# Editing a nanobody against a ChsH2 OB-fold protein

The site poses a problem of matching nonpolar surface while satisfying exposed backbone groups. It combines strands bearing valine, leucine and tyrosine with proline-rich loops. The target is a ChsH2 C-terminal OB-fold domain-containing protein from a Gammaproteobacteria bacterium. All structures and binding outcomes here are computed predictions, not laboratory measurements.

Target sequence: MYDKPLPVIDSDSRPYWDACKEGKLLIQYSKIADKYFFYPRPFVPGTGERDVEWVEASGEGTIYSYTVAERAGPAFQGDTPFIVAVIELKEGPRMLSNIRTDKPYDVKIGDKVKVYFDRVSDEVTLPKFDLV

Starting nanobody: EVQLAESGGGLVEPGGSLRLSCAASGRISEIFYMGWGRQAPGKQRELVATIYDTGYIYYVDSVKGRFTISRDNAKNTVYLQMNSLKPEDTAVYYCNAAVLLESGKLQISWGQGTQVTVSS

Backbone model:
């Protein structure tokens, strides 16, 4: 049984979490800004957030920054030692996640990574990263 | 480096309320989450509540329905409203955060803590 905290799925985040269950990482794209954005910010009515659309990310990225940790926020907690990392996706956006590795001290900035999906309950599948 | 400044602790009777706040300061590029842990005398530190940049909120089961976490993004400040306090909530409460510094370093930090005592 997964004993770590799980995300609360709401209407703004439902497409993202549903896609994770299907093995897809969604991000948002704004035609006006011609930019990709990671996972929606809290919605504010009347802000123009309707100019973004969900698109599938490649799931490829690089380690922008990381730490080898004994403690982290609940959604990123692992068995010690574990890695919490900022991943820079190929499309540009950055996200916080975990790196799966047997050798956490061999990880370095710039390492290539690929998303994998960790089903942790009937309702939630978490996107995490393997070294390529 | 990031500094976390907690406030709002104190002595309160059972059933009472307290509001904790924690401000993050420093050369911060991005905050991924902020939250609270606590450590009661003779016990291990446990995570209490966390609010993430994605809008996700975590609560430990023992505080659900009694505690509410919130964040003021303009001030890089997180709050914990603690209602219906019980003697078992007595602990030092520590702010925590995961931040990306302007230097590019990812830092997971804890504050120095603020005492909460629930006693008749």
């Amino acid at each position: 049984m997964y004993d770590k905290p799980l995300p609360v799925i709401d209407s703004d985040s439902r497409p993202y979490w549903d896609a994770c269950k299907e093995g897809k990482l969604l991000i948002q794209y704004s035609k006006i800004a011609d930019k990709y954005f990671f996972y929606p910010r809290p919605f504010v009515p009347g802000t123009g957030e309707r100019d973004v659309e969900w698109v599938e990310a490649s799931g490829e990225g690089t380690i922008y920054s990381y730490t080898v940790a004994e403690r982290a926020g609940p959604a990123f907690q692992g068995d010690t030692p574990f890695i919490v990392a900022v991943i820079e996706l190929k499309e540009g956006p950055r996200m916080l996640s975990n790196i799966r590795t047997d050798k956490p001290y061999d990880v370095k900035i710039g390492d290539k990574v690929k998303v994998y999906f960790d089903r942790v309950s009937d309702e939630v599948t978490l996107p995490k990263f393997d070294l390529v | 480096e990031v500094q976390l400044a907690e406030s709002g602790g104190g002595l309160v009777e059972p059933g009472g309320s307290l509001r904790l706040s924690c401000a993050a300061s420093g050369r911060i590029s991005e905050i991924f989450y902020m939250g609270w842990g606590r450590q009661a005398p003779g016990k291990q530190r446990e995570l209490v509540a966390t609010i993430y940049d994605t809008g996700y909120i975590y609560y430990v089961d023992s505080v659900k329905g009694r505690f509410t976490i919130s964040r003021d993004n303009a001030k890089n400040t997180v709050y914990l409203q603690m209602n219906s306090l019980k003697p078992e909530d007595t602990a030092v409460y520590y702010c925590n955060a995961a931040v990306l510094l302007e230097s590019g370093k990812l830092q997971i930090s804890w504050g120095q803590g603020t005492q909460v005592t629930v006693s008749s």

Numbering is sequential along each chain and follows no antibody scheme. Edited positions belong to the binder, and each trial is compared with the working design, the best so far.

## Trial 1: I to D at position 57, G to D at position 104

The pair gives a predicted gain and enters the working design. In CDR3, D104 keeps glycine's backbone hydrogen bond to target S65 and adds packing and a hydrogen bond with target Y64. CDR2 position 57 only grazes target V8, before and after. The new Y64 contacts are a plausible cause, but neither edit is tested alone.

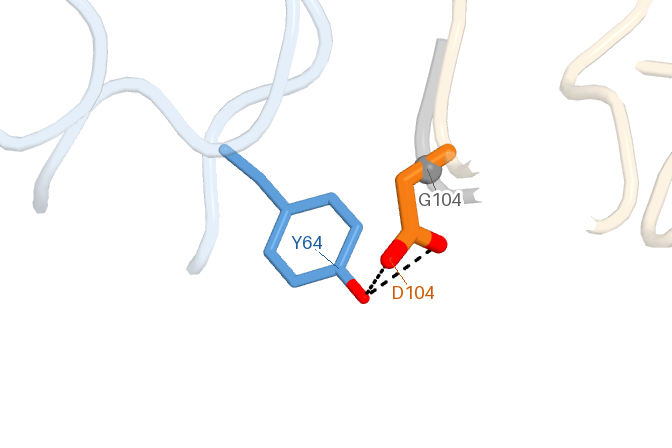
G to D at position 104 beside target Y64, with the old side chain gray, the new one orange and the target blue. In every panel, a dashed line is a polar contact in that particular model; the description keeps to bonds found in a majority of the models.

## Trial 2: D to S at position 57

The variant is less likely to bind, by the model, so D57 stays. Serine loses the marginal contact with target V8, while binder Y56 gains a hydrogen bond to the V8 backbone. These contacts do not explain the result.

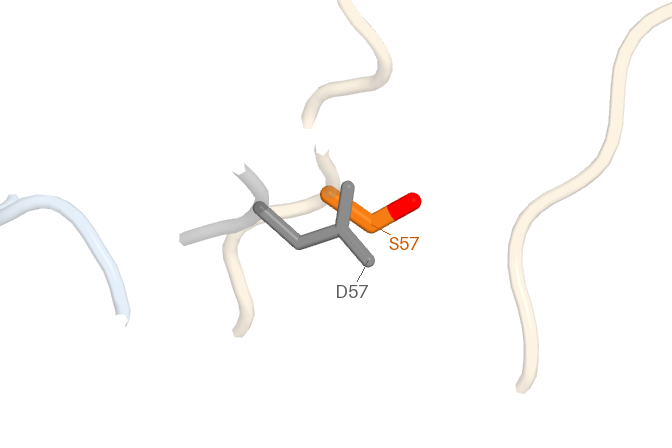
D to S at position 57, with no target residue near enough to draw.

## Trial 3: G to N at position 55, L to V at position 106

A large predicted loss follows, with no reliable pose, and both edits are dropped. G55 has no steady target contact, but L106 in CDR3 lies against target Y66, T67, V84, A85, V86 and L96. Valine may be too short to fill that patch, or asparagine may disturb a CDR2 conformation that needs glycine.

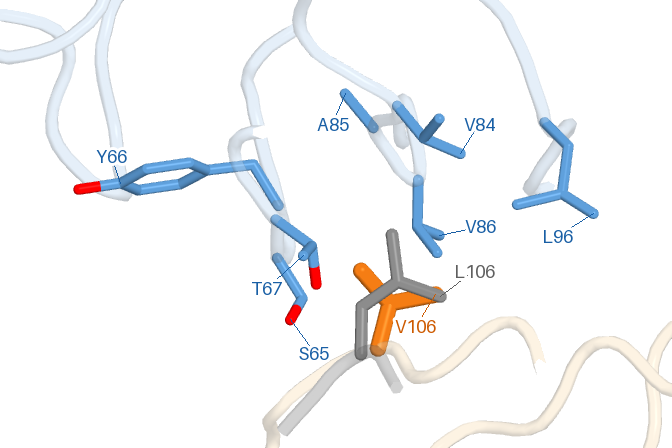
L to V at position 106 among target S65, Y66, T67, V84, A85, V86 and L96.

## Trial 4: Y to R at position 56

This edit makes the nanobody far less likely to bind, by the model, and is discarded. Y56 in CDR2 rests on target P7, whereas the variant has no dependable placement. A long, charged side chain probably suits this largely nonpolar spot poorly.

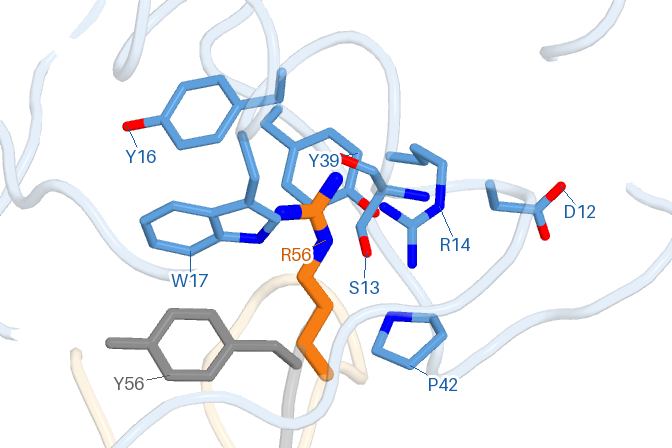
Y to R at position 56, overlaid on the earlier pose near target S13, R14, W17 and Y39.

## Trial 5: F to Y at position 32, Y to K at position 58

The outcome is a large predicted loss, and neither edit is kept. In the working design, F32 of CDR1 covers target V86 and L96, and Y58 of CDR2 covers target P5 and L6. The variant cannot be placed with confidence. Either a hydroxyl or a charge could be costly against these nonpolar surfaces.

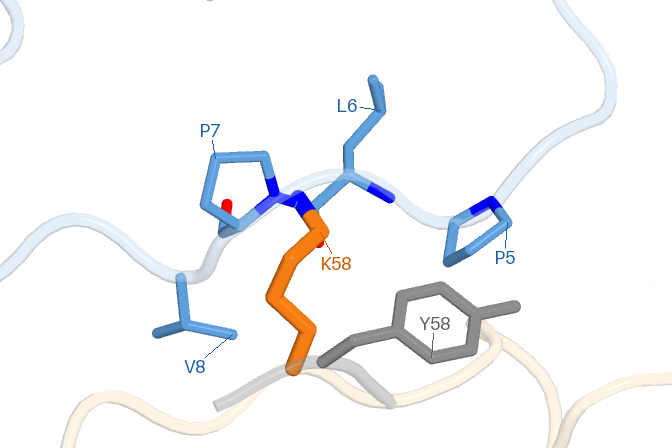
Y to K at position 58, overlaid on the earlier pose beside target P5, L6, P7 and V8.

## Trial 6: T to W at position 54

The prediction is essentially unchanged, and T54 stays. Threonine contacts target F38, and tryptophan reaches Y39 as well. This CDR2 position appears to have room for a large ring without benefiting from it.

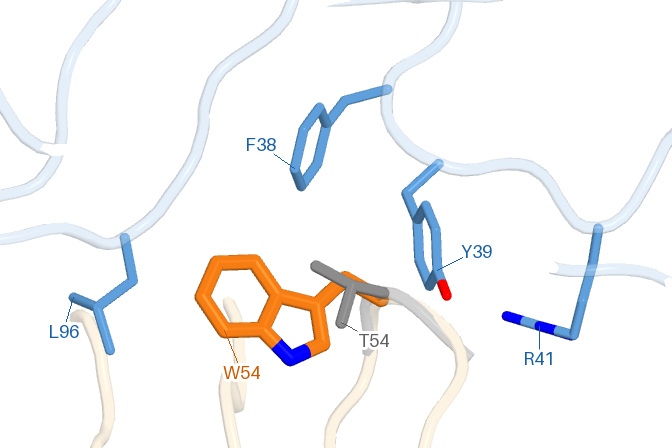
T to W at position 54 near target F38, Y39, R41 and L96.

## Trial 7: F to Y at position 32, Y to D at position 56

Together these cause a large predicted loss and are dropped. No reliable pose remains. Aspartate puts a charge where a ring met target P7, and tyrosine adds polarity by target V86 and L96. Y32 appears only alongside other edits, so its own effect is unknown.

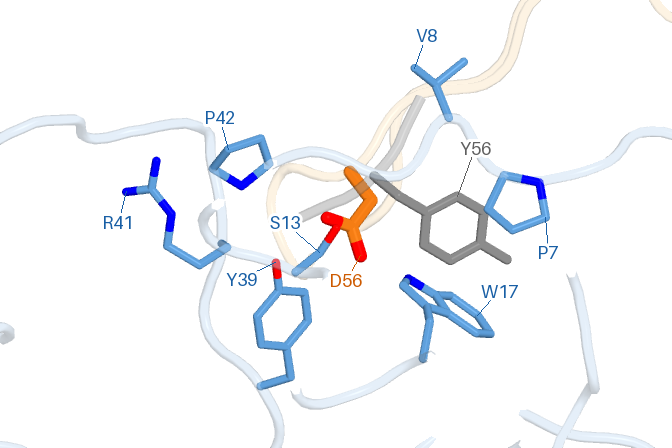
Y to D at position 56, overlaid on the earlier pose near target P7, V8, W17 and Y39.

## Trial 8: D to I at position 53

By the model, this variant is much less likely to bind, and D53 is retained. Aspartate only brushes target R41; isoleucine has no steady contact, and the binder shifts. So slight a contact hardly explains the result, though D53 may shape CDR2 or attract the arginine from a distance.

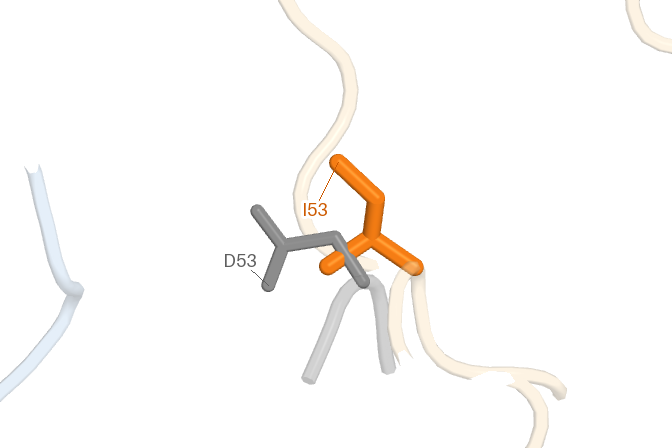
D to I at position 53, with no target residue within drawing range.

## Trial 9: Y to L at position 52, D to Q at position 53

The pair brings a large predicted loss and is set aside. The binder docks differently: L52 grazes target T67 and A69, where Y52 had no steady partner, and Q53 loses the light contact with target R41. Removing D53 may again matter, although L52 could contribute.

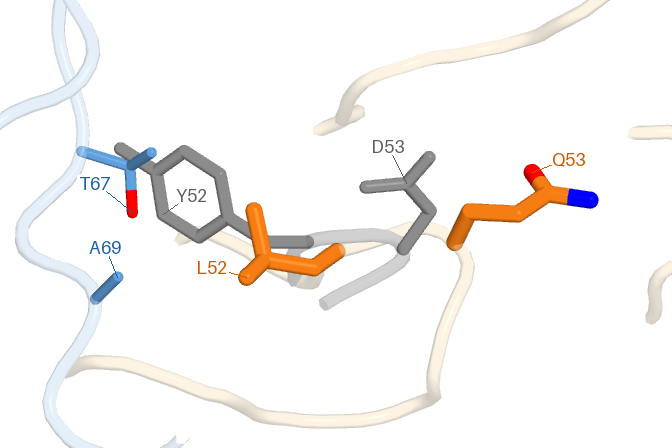
Y to L at position 52 and D to Q at position 53 near target T67 and A69, with the old binder overlaid on the new pose.

## Trial 10: Y to M at position 58

The nanobody is more likely to bind, by the model, and M58 joins the working design. Methionine keeps the contacts with target P5 and L6 and adds P7. Binder Y59 now forms a backbone-to-backbone hydrogen bond with target L6 and lies against V8, while binder V60 meets target K4. A flexible, nonpolar side chain probably lets CDR2 settle along the target's N-terminal loop.

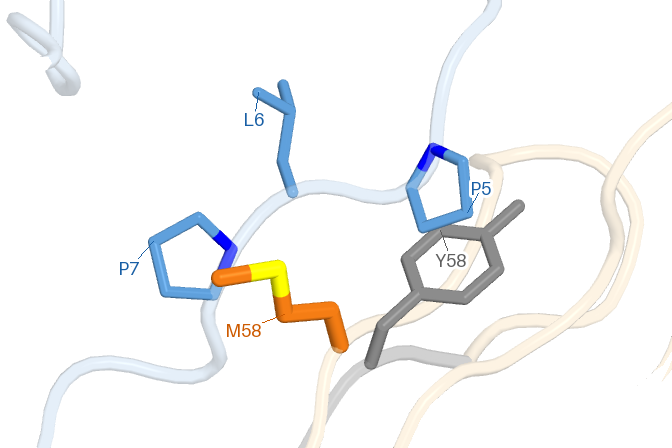
Y to M at position 58 against target P5, L6 and P7.

## Trial 11: L to E at position 106

Alone, this edit produces a large predicted loss, so L106 stays. Leucine hydrogen-bonds through its backbone to target S65 and covers the patch around V84, V86 and L96; glutamate yields no credible pose. The cost of burying a carboxylate there is the likely reason.

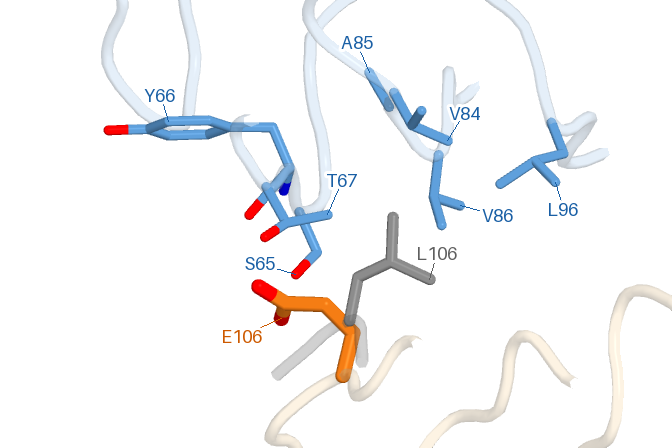
L to E at position 106, overlaid on the earlier pose among target S65, T67, V84, V86 and L96.

## Trial 12: D to Q at position 57, Y to F at position 59

Predicted binding stays about level, and the working design stands. Position 57 keeps the backbone hydrogen bond it now makes with target V8, and F59 preserves tyrosine's bond to target L6 and its packing on V8. Binder Y56 loses contact with target S13. Main-chain pairing plausibly explains why these side chains can vary.

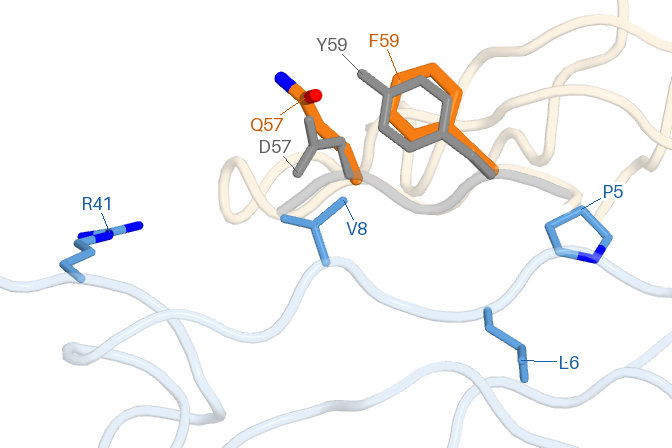
D to Q at position 57 and Y to F at position 59 near target P5, L6, V8 and R41.

## Trial 13: T to W at position 54, L to Y at position 106

This combination is far less likely to bind, by the model, and is not kept. T54 now lies against target Y39 and R41, and L106 fills the strand patch, but the variant has no reliable pose. Since W54 was neutral on an earlier design, a tyrosine too bulky for that patch is the likelier cause.

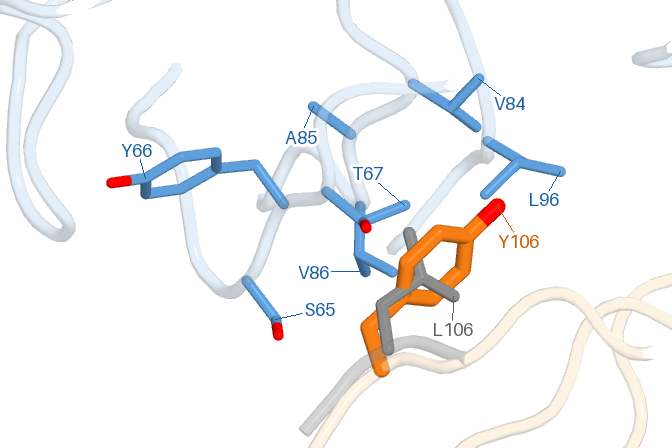
L to Y at position 106, overlaid on the earlier pose among target S65, T67, V84, V86 and L96.

## Trial 14: Y to V at position 56, D to I at position 57

The result is a predicted gain, and both edits are carried forward. V56 contacts target Y39, giving up tyrosine's packing on target P7, S13 and W17 and its hydrogen bond to W17. I57, the starting residue, keeps the backbone bond to target V8, and binder T54 regains target F38. Branched, nonpolar residues may favor an extended CDR2, but neither edit can be credited separately.

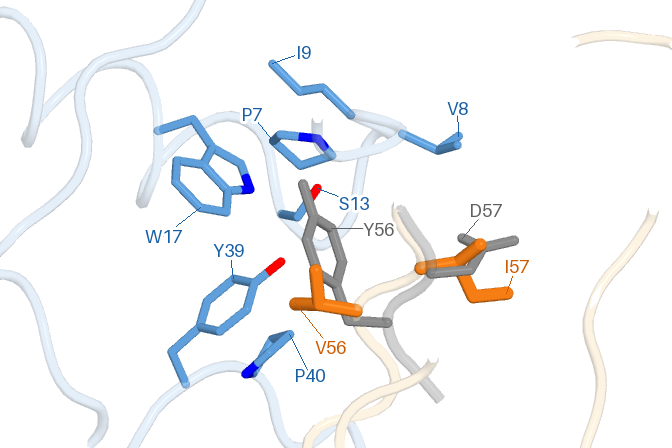
Y to V at position 56 and D to I at position 57 near target P7, V8, W17 and Y39.

## Trial 15: D to S at position 104, L to I at position 106

These edits give a predicted loss and are dropped. S104 keeps its backbone bond to target S65 but loses both the packing and the hydrogen bond with Y64. I106 loses target V84 and L96 and its own backbone bond to S65. Either change could be responsible.

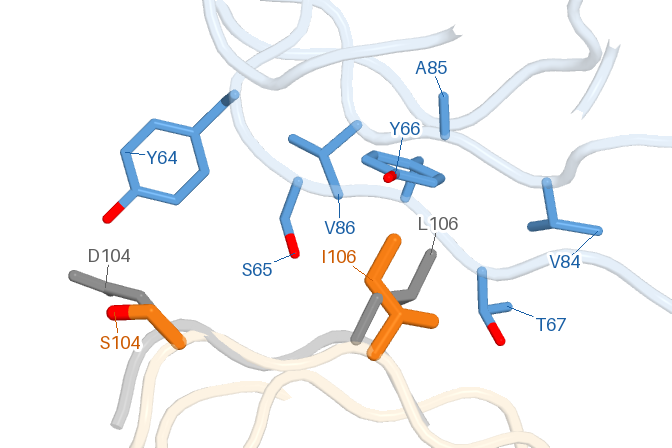
D to S at position 104 and L to I at position 106 near target Y64, S65, T67, V84 and V86.

## The final design

The best design comes from trial 14 and differs from the start at V56, M58 and D104. It shows a large predicted gain over the start, with a confidently modelled interface.

Final nanobody: EVQLAESGGGLVEPGGSLRLSCAASGRISEIFYMGWGRQAPGKQRELVATIYDTGVIMYVDSVKGRFTISRDNAKNTVYLQMNSLKPEDTAVYYCNAAVLLESDKLQISWGQGTQVTVSS

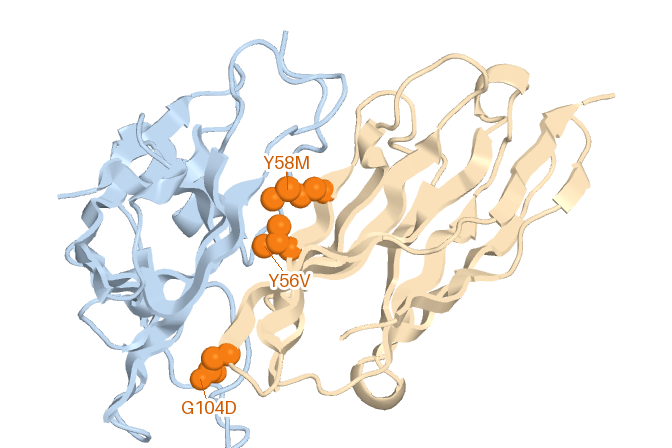
The final complex, with the target pale blue, the binder pale orange and side chains that differ from the start as orange spheres.

## What the predictions favor

On the target's strands, the predictions favor leucine at binder position 106, flanked by nonpolar F32 and I108, covering target T67, V84, V86 and L96. Charge at 106 is strongly disfavored, and valine, isoleucine and tyrosine each appear only in pairs with a predicted loss. Aspartate at 104 supplies a hydrogen bond to target Y64.

Along the target's N-terminal loop, they favor flexible, nonpolar M58 against P5, L6, P7 and W17, with binder positions 57 and 59 pairing through their backbones. Position 57 accepts several side chains, though serine fares worse on an earlier design. Small, nonpolar V56 suits target Y39 when accompanied by I57, and extra bulk at 54 adds nothing. The predictions argue for keeping D53 despite its sparse contact, and for avoiding charged residues at 56 and probably at 58.